Mutating a minibinder against a bacterial DUF5615 protein

The target was a bacterial DUF5615 domain-containing protein, or possibly one domain of it. Its site comprised a strand rich in arginine and valine, the flanking glutamates and a neighbouring helix.

Target sequence: MRLKVDENLPEEVAELLRQAGHDASTVLEQGLGGRADPDIARVCATEGRALLTLDVDFANVRRYSPSDYQGLIVMRLARQDKPHVLGVVRRLIALLEREPVERRLWIVEEERVRVRE

Starting binder, 71 residues: QKKKKKDRKYKLILMEDWILKDKNGNNVEVHYFDHYKYNEDEEVDEEEVEKKMKKEMKKEKKKIEKELKKQ

Folding the sequences together gives this model.
Amino acid sequence: MRLKVDENLPEEVAELLRQAGHDASTVLEQGLGGRADPDIARVCATEGRALLTLDVDFANVRRYSPSDYQGLIVMRLARQDKPHVLGVVRRLIALLEREPVERRLWIVEEERVRVRE
Amino acid sequence: QKKKKKDRKYKLILMEDWILKDKNGNNVEVHYFDHYKYNEDEEVDEEEVEKKMKKEMKKEKKKIEKELKKQ
Repeated sequence: MRLKVDENLPEEVAELLRQAGHDASTVLEQGLGGRADPDIARVCATEGRALLTLDVDFANVRRYSPSDYQGLIVMRLARQDKPHVLGVVRRLIALLEREPVERRLWIVEEERVRVRE
Repeated sequence: QKKKKKDRKYKLILMEDWILKDKNGNNVEVHYFDHYKYNEDEEVDEEEVEKKMKKEMKKEKKKIEKELKKQ
């Protein structure tokens, strides 16, 4: 699938997604670092990409309706060190093969995903 | 009118990875997923649902362990 990886994630996340066969683009590669959340969301919608981010503001369904996006994947982790984040992303990639993300909010934690439509 | 609030669908997915041993001592990797779906307007406590799902998951893990050691 097509994804946008937010700047708050390790750059290795995009490589893991690409190795799994996804079309991953990063906020930093597009020179969009430091942009406000609504701007990042608009870019994702315009490009037809699901957003993958650590920023829990994107889980606010009143502000970001899941129906307007190709997917909002918000990682809400107990730890944010690189090895921990990458480990959870590997499990997330396995789940992406089985579960629809289009027009849904995924709140991803270490051992569970909460899905909102 | 906010009709869509009443129609919103929620899902809880549990994920665990296990490394179990077969009768020969070889590692067997098991990637377990389980799902629970409900509507926003249902009075559902996700923490209680998760506790029940984890209880069933422990039972399933034990069954798989016993089966691996039988073969």

All structures were modelled and all binding effects predicted from them, with nothing measured.

The binder's first strand paired with the target through backbone hydrogen bonds from Lys9, Lys11, Ile13 and Met15. Its second strand met the target helix, while its own helix faced target Arg112, Arg114 and Arg116. Each candidate was made by mutating the parent, the best binder so far.

Candidate 1 changed Met15 to Pro and His31 to Ala. Met15 had bonded to the backbone of target Glu111 and touched Arg112 and Val113; His31 had no lasting contact. According to the prediction, the pair made the binder far worse at holding the target. No reliable placement emerged, plausibly because proline lacks the amide hydrogen used in strand pairing.

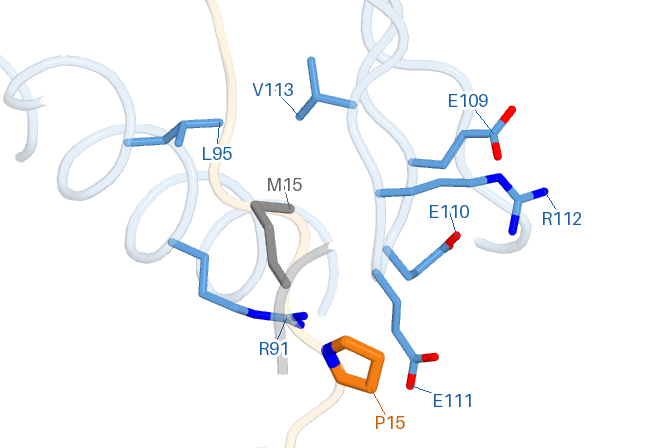
Met15 to Pro, overlaid on the parent's pose near target Glu111 and Val113, with the old side chain gray, the new one orange and target residues blue. Each close-up shows one of several predicted models, with close polar atoms joined by dashes; some don't hold up in repeat predictions, and the text doesn't count them.

Candidate 2 changed Lys11 to Val and Met15 to Tyr. Lys11 had formed a salt bridge with target Glu99, and Met15 had paired with target Glu111. What the mutations produced was essentially unaltered predicted binding. Both interactions disappeared, but Tyr15 touched target Arg91 and hydrogen-bonded to the backbones of Glu109 and Glu110, perhaps compensating.

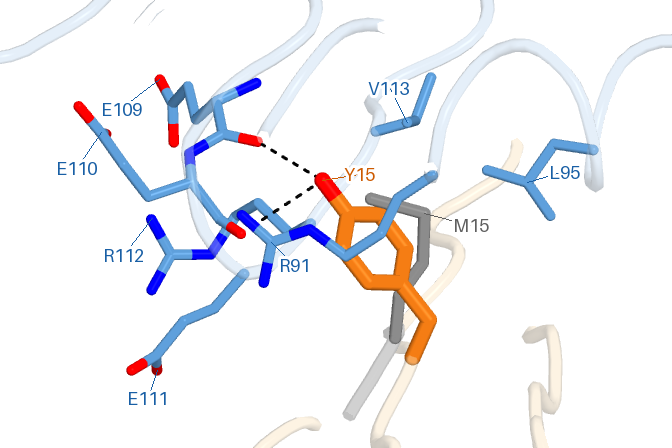
Met15 to Tyr beside target Arg91, Glu109, Glu110 and Glu111.

Candidate 3 changed Leu14 to Ala and Asp17 to Glu. Leu14 had rested on target Arg112, and Asp17 had a salt bridge to target Arg91. This variant was predicted to be a far weaker binder than its parent. It could not be placed with confidence, so no contacts explained the loss.

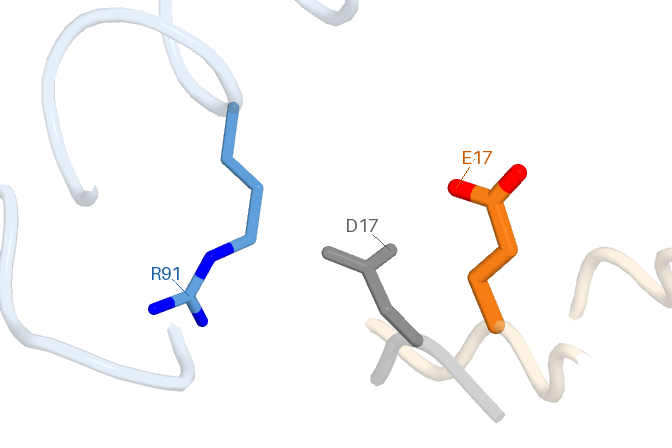
Asp17 to Glu, overlaid on the parent's pose beside target Arg91.

Candidate 4 changed Ile13 to Trp and Leu14 to Trp. Ile13 had nestled among target Leu95, Glu99 and Val115, with Leu14 against target Arg112. In the prediction, the binder became much worse at holding the target. Its position was uncertain, possibly because the bulky rings could not fit along the paired strands.

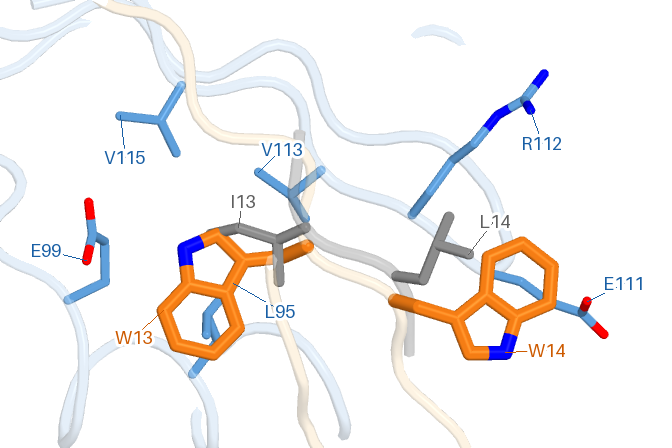
Ile13 to Trp and Leu14 to Trp near target Leu95, Arg112 and Val115.

Candidate 5 changed Ile13 to Val, at the same largely nonpolar patch, and Glu16 to Gln, where there had been no steady contact. The computed result was about the same binding. Val13 touched target Leu95 and Val113 but no longer Glu99 or Val115, while Gln16 hydrogen-bonded to target Glu111. A loss and a gain may have cancelled.

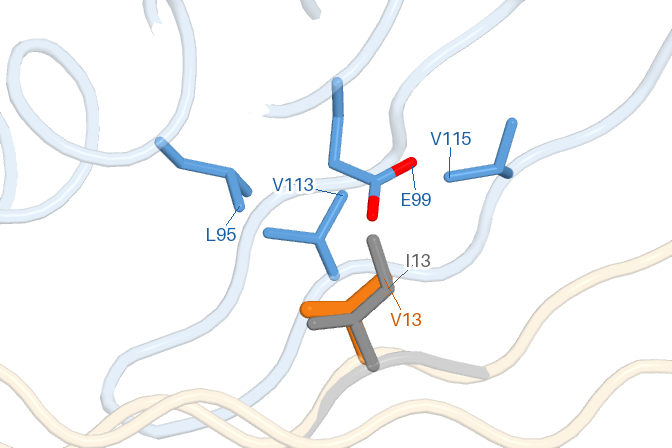
Ile13 to Val among target Leu95, Glu99, Val113 and Val115.

Candidate 6 combined Tyr10 to Lys with Glu16 to Gln. Tyr10 had lain against target Arg116. This variant was a stronger predicted binder and became the parent. Lys10 stayed against Arg116 despite their like charges, and Gln16 bonded to target Glu111, which lost its salt bridge to binder Lys54. The new hydrogen bond may have helped, but the contacts suggested no benefit from lysine.

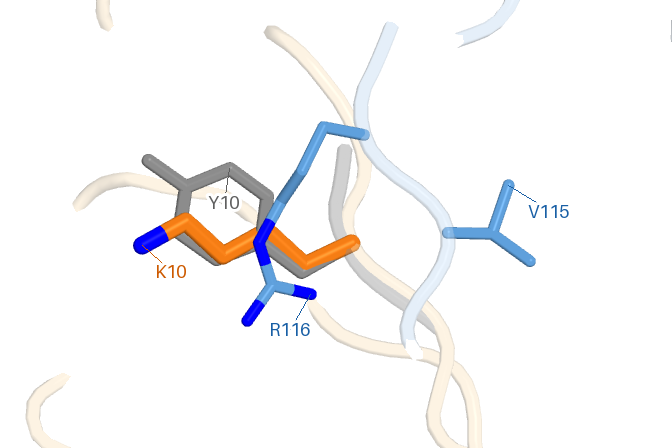
Tyr10 to Lys beside target Val115 and Arg116.

Candidate 7 changed Lys10 to Trp, beside target Arg116, and Ile13 to Tyr, against target Leu95 and Val115. According to the prediction, the binder held the target less well. Trp10 spread over target Ile107 and Arg114 through Arg116, and Tyr13 bonded to target Glu99. However, binder Gln16 and His35 lost their hydrogen bonds to the target, suggesting that the larger rings disturbed the fit elsewhere.

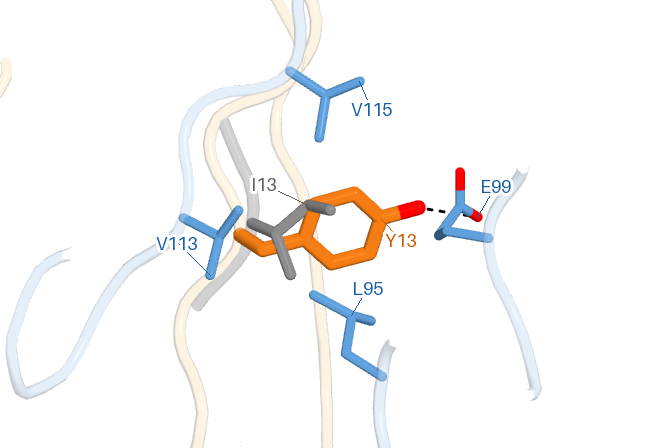
Ile13 to Tyr among target Leu95, Glu99 and Val115.

Candidate 8 changed Lys9 to Arg and Lys11 to His. Lys9 had paired with target Glu117, and Lys11 had bridged to target Glu99. What this produced was far weaker predicted binding. Arg9 kept the old contacts, whereas His11 traded the salt bridge for a hydrogen bond to Glu117. That trade was at best a partial explanation, since candidate 2 had tolerated losing the bridge.

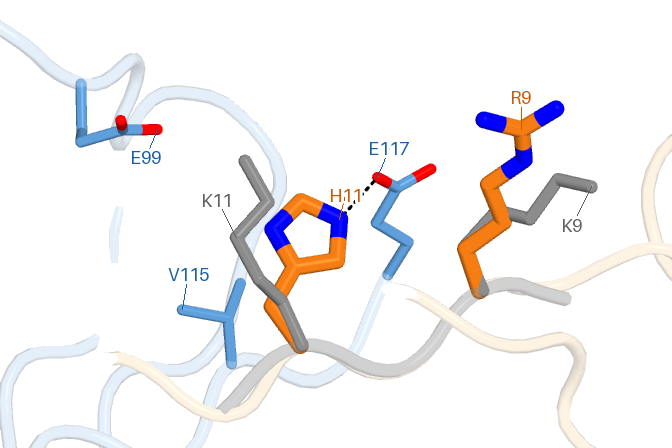
Lys9 to Arg and Lys11 to His near target Glu99, Val115 and Glu117.

Candidate 9 changed Glu50 to Ile and Lys69 to Leu in the binder helix. Glu50 had formed a salt bridge with target Arg112; Lys69 had no regular partner on the target. The variant was predicted to be a stronger binder, and both mutations were kept. Ile50 lay against Arg112, which gained a bridge to binder Glu46, and binder His31 reached target Ala94. Leu69 stayed out of contact, making position 50 the likelier contributor.

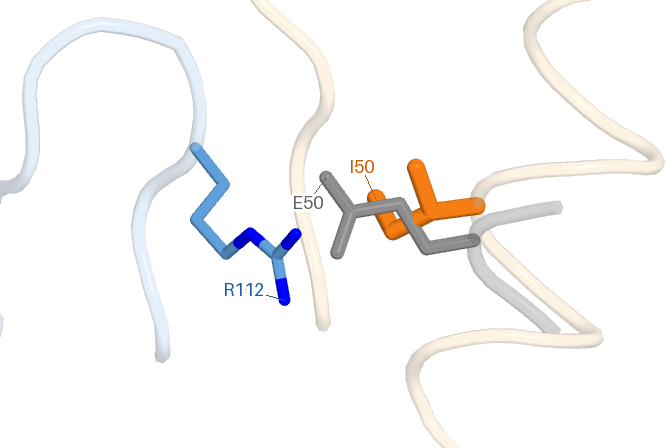
Glu50 to Ile beside target Arg112.

Candidate 10 changed Ile13 to Lys and Phe33 to Arg. Both had touched target Leu95, with Phe33 also covering target Ala94 and Arg98. By the prediction, the pair left the binder far worse at holding the target. No dependable arrangement was found, probably because positive charges suited this largely nonpolar patch poorly.

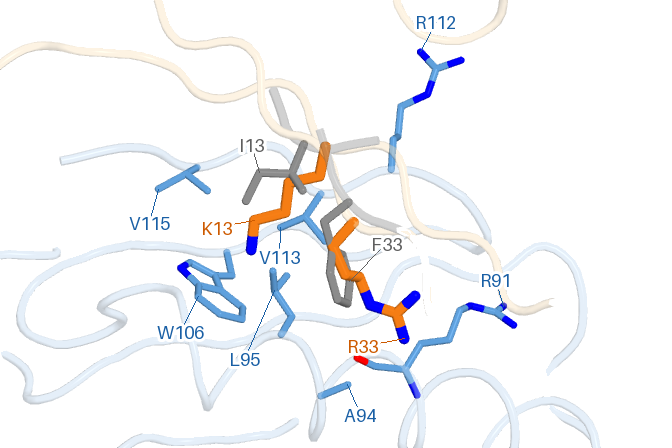
Ile13 to Lys and Phe33 to Arg, overlaid on the parent's pose near target Ala94, Leu95 and Val115.

Candidate 11 changed Asp17 to Gln and His35 to Tyr. Asp17 had bridged to target Arg91, and His35 had hydrogen-bonded to target Glu99. The mutations produced tighter predicted binding, and this became the parent. Each new residue still touched the same partner, without the polar bond. Closer packing or a lower cost of shedding water may have helped, though the contacts did not settle it.

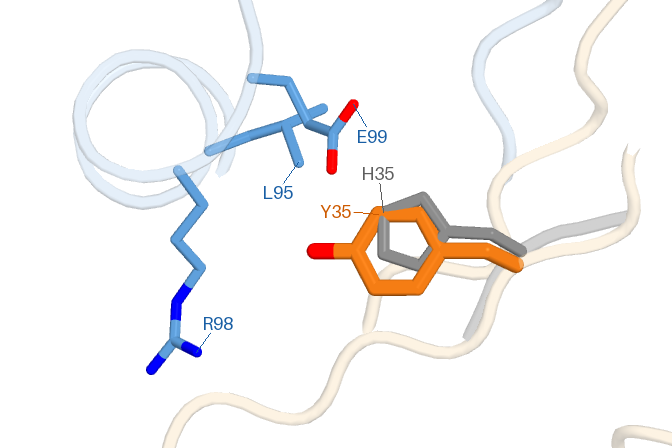
His35 to Tyr near target Leu95, Arg98 and Glu99.

Candidate 12 changed Arg8 to Lys and Phe33 to Tyr. Arg8, in a loop, had only grazed target Glu117, while Phe33 had covered the target helix. This variant was a weaker predicted binder. Lys8 remained marginal, and Tyr33 added hydrogen bonds to the backbones of target Arg91 and Leu95. Burying its hydroxyl may have cost more than those bonds returned.

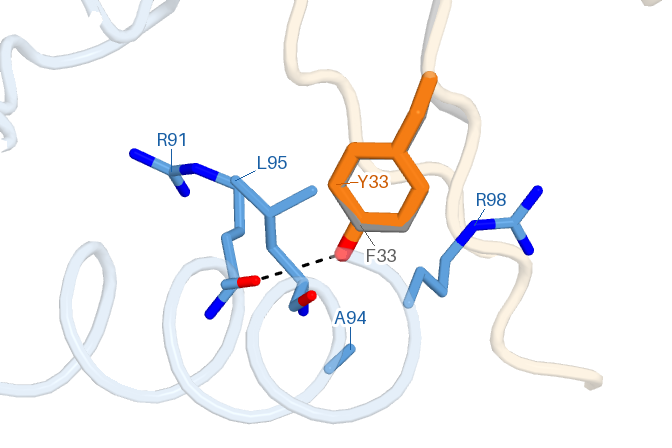
Phe33 to Tyr against target Arg91, Ala94, Leu95 and Arg98.

Candidate 13 changed Lys10 to Tyr and Ile50 to Glu, restoring the starting residues opposite target Arg116 and Arg112. According to the prediction, the binder's hold became far worse. Tyr10 touched Arg116 and Glu50 regained its bridge, but binder Glu47 lost one to Arg112, as did binder Lys3 to target Glu117. The restored charge may simply have displaced another.

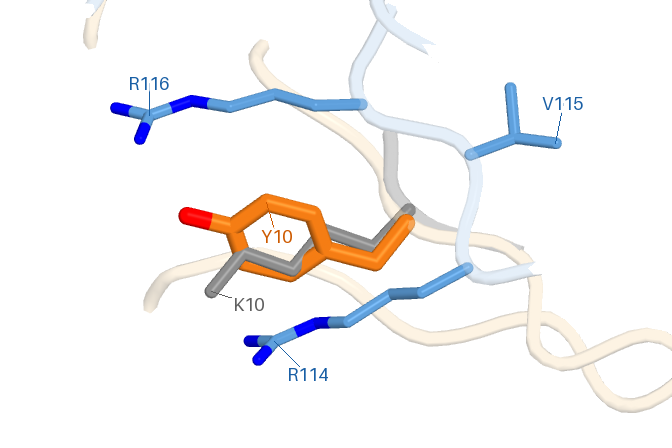
Lys10 to Tyr near target Arg114, Val115 and Arg116.

Candidate 14 changed His31 to Pro and Phe33 to Pro. Together these second-strand residues had covered target Arg91, Ala94, Leu95 and Arg98. What followed was much weaker computed binding. Neither proline kept in contact with the target, and binder Gln16 and Gln17 lost interactions too. The prolines probably distorted the strand as well as removing its rings.

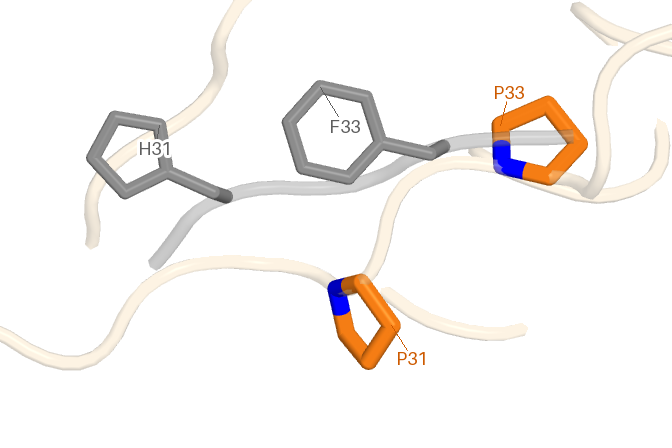
His31 to Pro and Phe33 to Pro, with the parent overlaid on the candidate's pose.

Candidate 15 changed Gln16 to Arg and Ile50 to Arg. Gln16 had bonded to target Glu111, and Ile50 had leaned on target Arg112. Relative to its parent, this was predicted to be a far weaker binder. Arg16 gained a salt bridge to Glu111, but Arg50 put positive charge beside Arg112, and repulsion may have dominated.

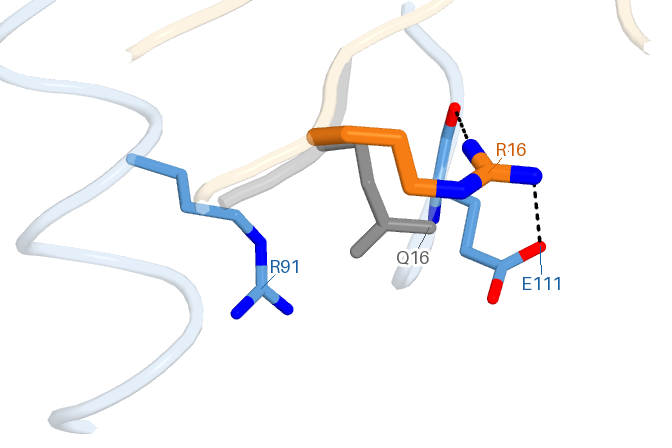
Gln16 to Arg near target Arg91 and Glu111.

Candidate 16 changed Lys11 to Met and Phe33 to Gln. Lys11 had bridged to target Glu99, and Phe33 had spanned target Ala94, Leu95 and Arg98. The prediction showed a far poorer hold on the target. Met11 kept the backbone pairing without the bridge, and Gln33 reached only Leu95. Reduced coverage of the helix was a plausible cause.

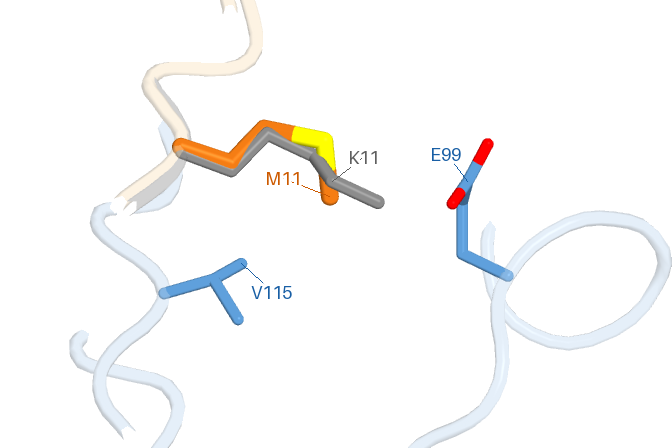
Lys11 to Met near target Glu99 and Val115.

Candidate 17 changed Gln17 to Ile and Ile50 to Glu, which had touched target Arg91 and Arg112 respectively. The pair produced weaker modelled binding. Both contacts persisted and Glu50 added a salt bridge, but binder Met15 and Gln16 lost their hydrogen bonds to target Glu111. That end of the strand appeared to have loosened.

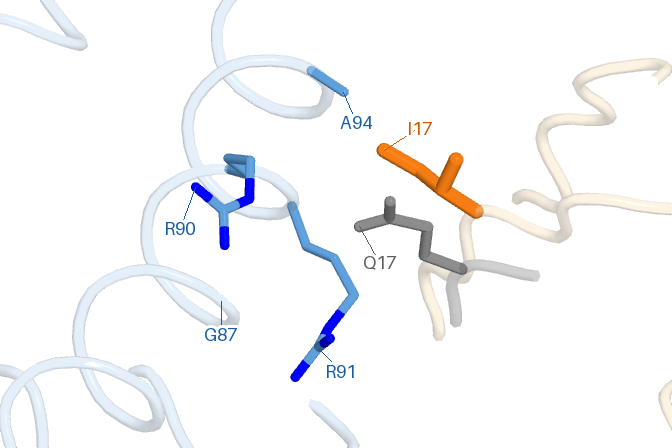
Gln17 to Ile near target Gly87, Arg90, Arg91 and Ala94.

Candidate 18 changed Lys10 to Glu and His31 to Asn. Lys10 had adjoined target Arg116, and His31 had touched target Arg91 and Ala94. This variant was a weaker binder in the prediction. Glu10 formed a salt bridge with Arg116, but Asn31 reached only Ala94 and binder Lys3 lost its bridge to target Glu117. Those losses may have outweighed the matched charges.

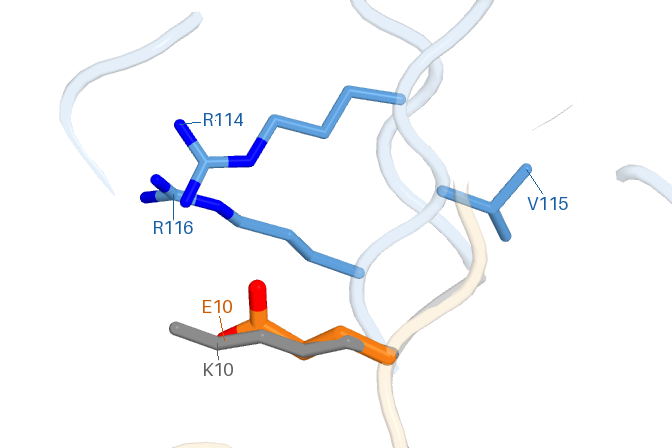
Lys10 to Glu near target Arg114, Val115 and Arg116.

Candidate 19 changed Leu12 to Trp and Tyr38 to Asn. Leu12 had rested on target Arg112, and Tyr38 had brushed target Arg116. According to the prediction, the mutations made the binder far worse at holding the target. Trp12 extended to target Arg114, Asn38 had no stable contact, and binder Lys3 and Glu47 lost their salt bridges. The large ring may have crowded the area around Arg112.

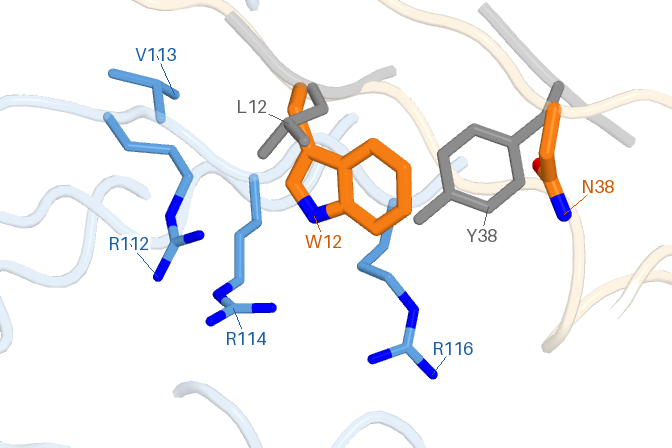
Leu12 to Trp and Tyr38 to Asn near target Arg112, Arg114 and Arg116.

The best design was candidate 11, predicted to bind far better than the start, with a confidently modelled interface. It carried Tyr10 to Lys, Glu16 to Gln, Asp17 to Gln, His35 to Tyr, Glu50 to Ile and Lys69 to Leu.

Final sequence: QKKKKKDRKKKLILMQQWILKDKNGNNVEVHYFDYYKYNEDEEVDEEEVIKKMKKEMKKEKKKIEKELLKQ

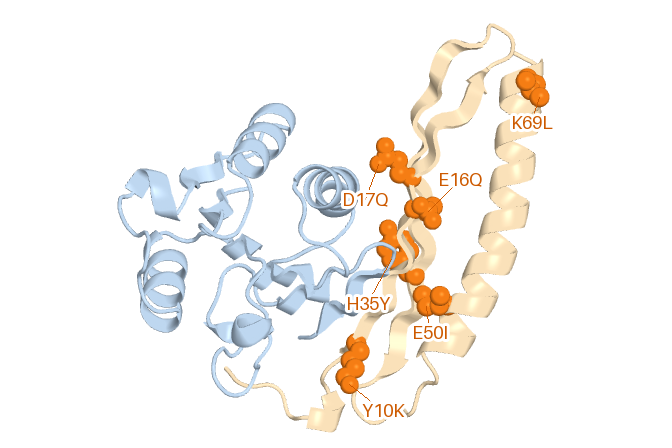
The final complex, with the target pale blue, the binder pale orange and side chains changed from the start as orange spheres.

Because mutations came in pairs, preferences at single positions remained inferences. The predictions favored a binder strand paired through positions 11, 13 and 15 with target Val115, Val113 and Glu111. Around target Leu95, they favored a compact, branched nonpolar residue at binder position 13 and phenylalanine at 33, flanked by His31 and Tyr35. Target Arg112 was best served by binder Leu12 and Ile50 with a glutamate nearby, and the polar margins by binder lysines at 10 and 11 and glutamines at 16 and 17.

The predictions disfavored proline in the contacting strands, large rings at binder positions 12 to 14, polar replacements for Phe33, and charge at 13 or 50. An added salt bridge or hydrogen bond was a poor guide to predicted binding, especially when existing contacts were lost elsewhere.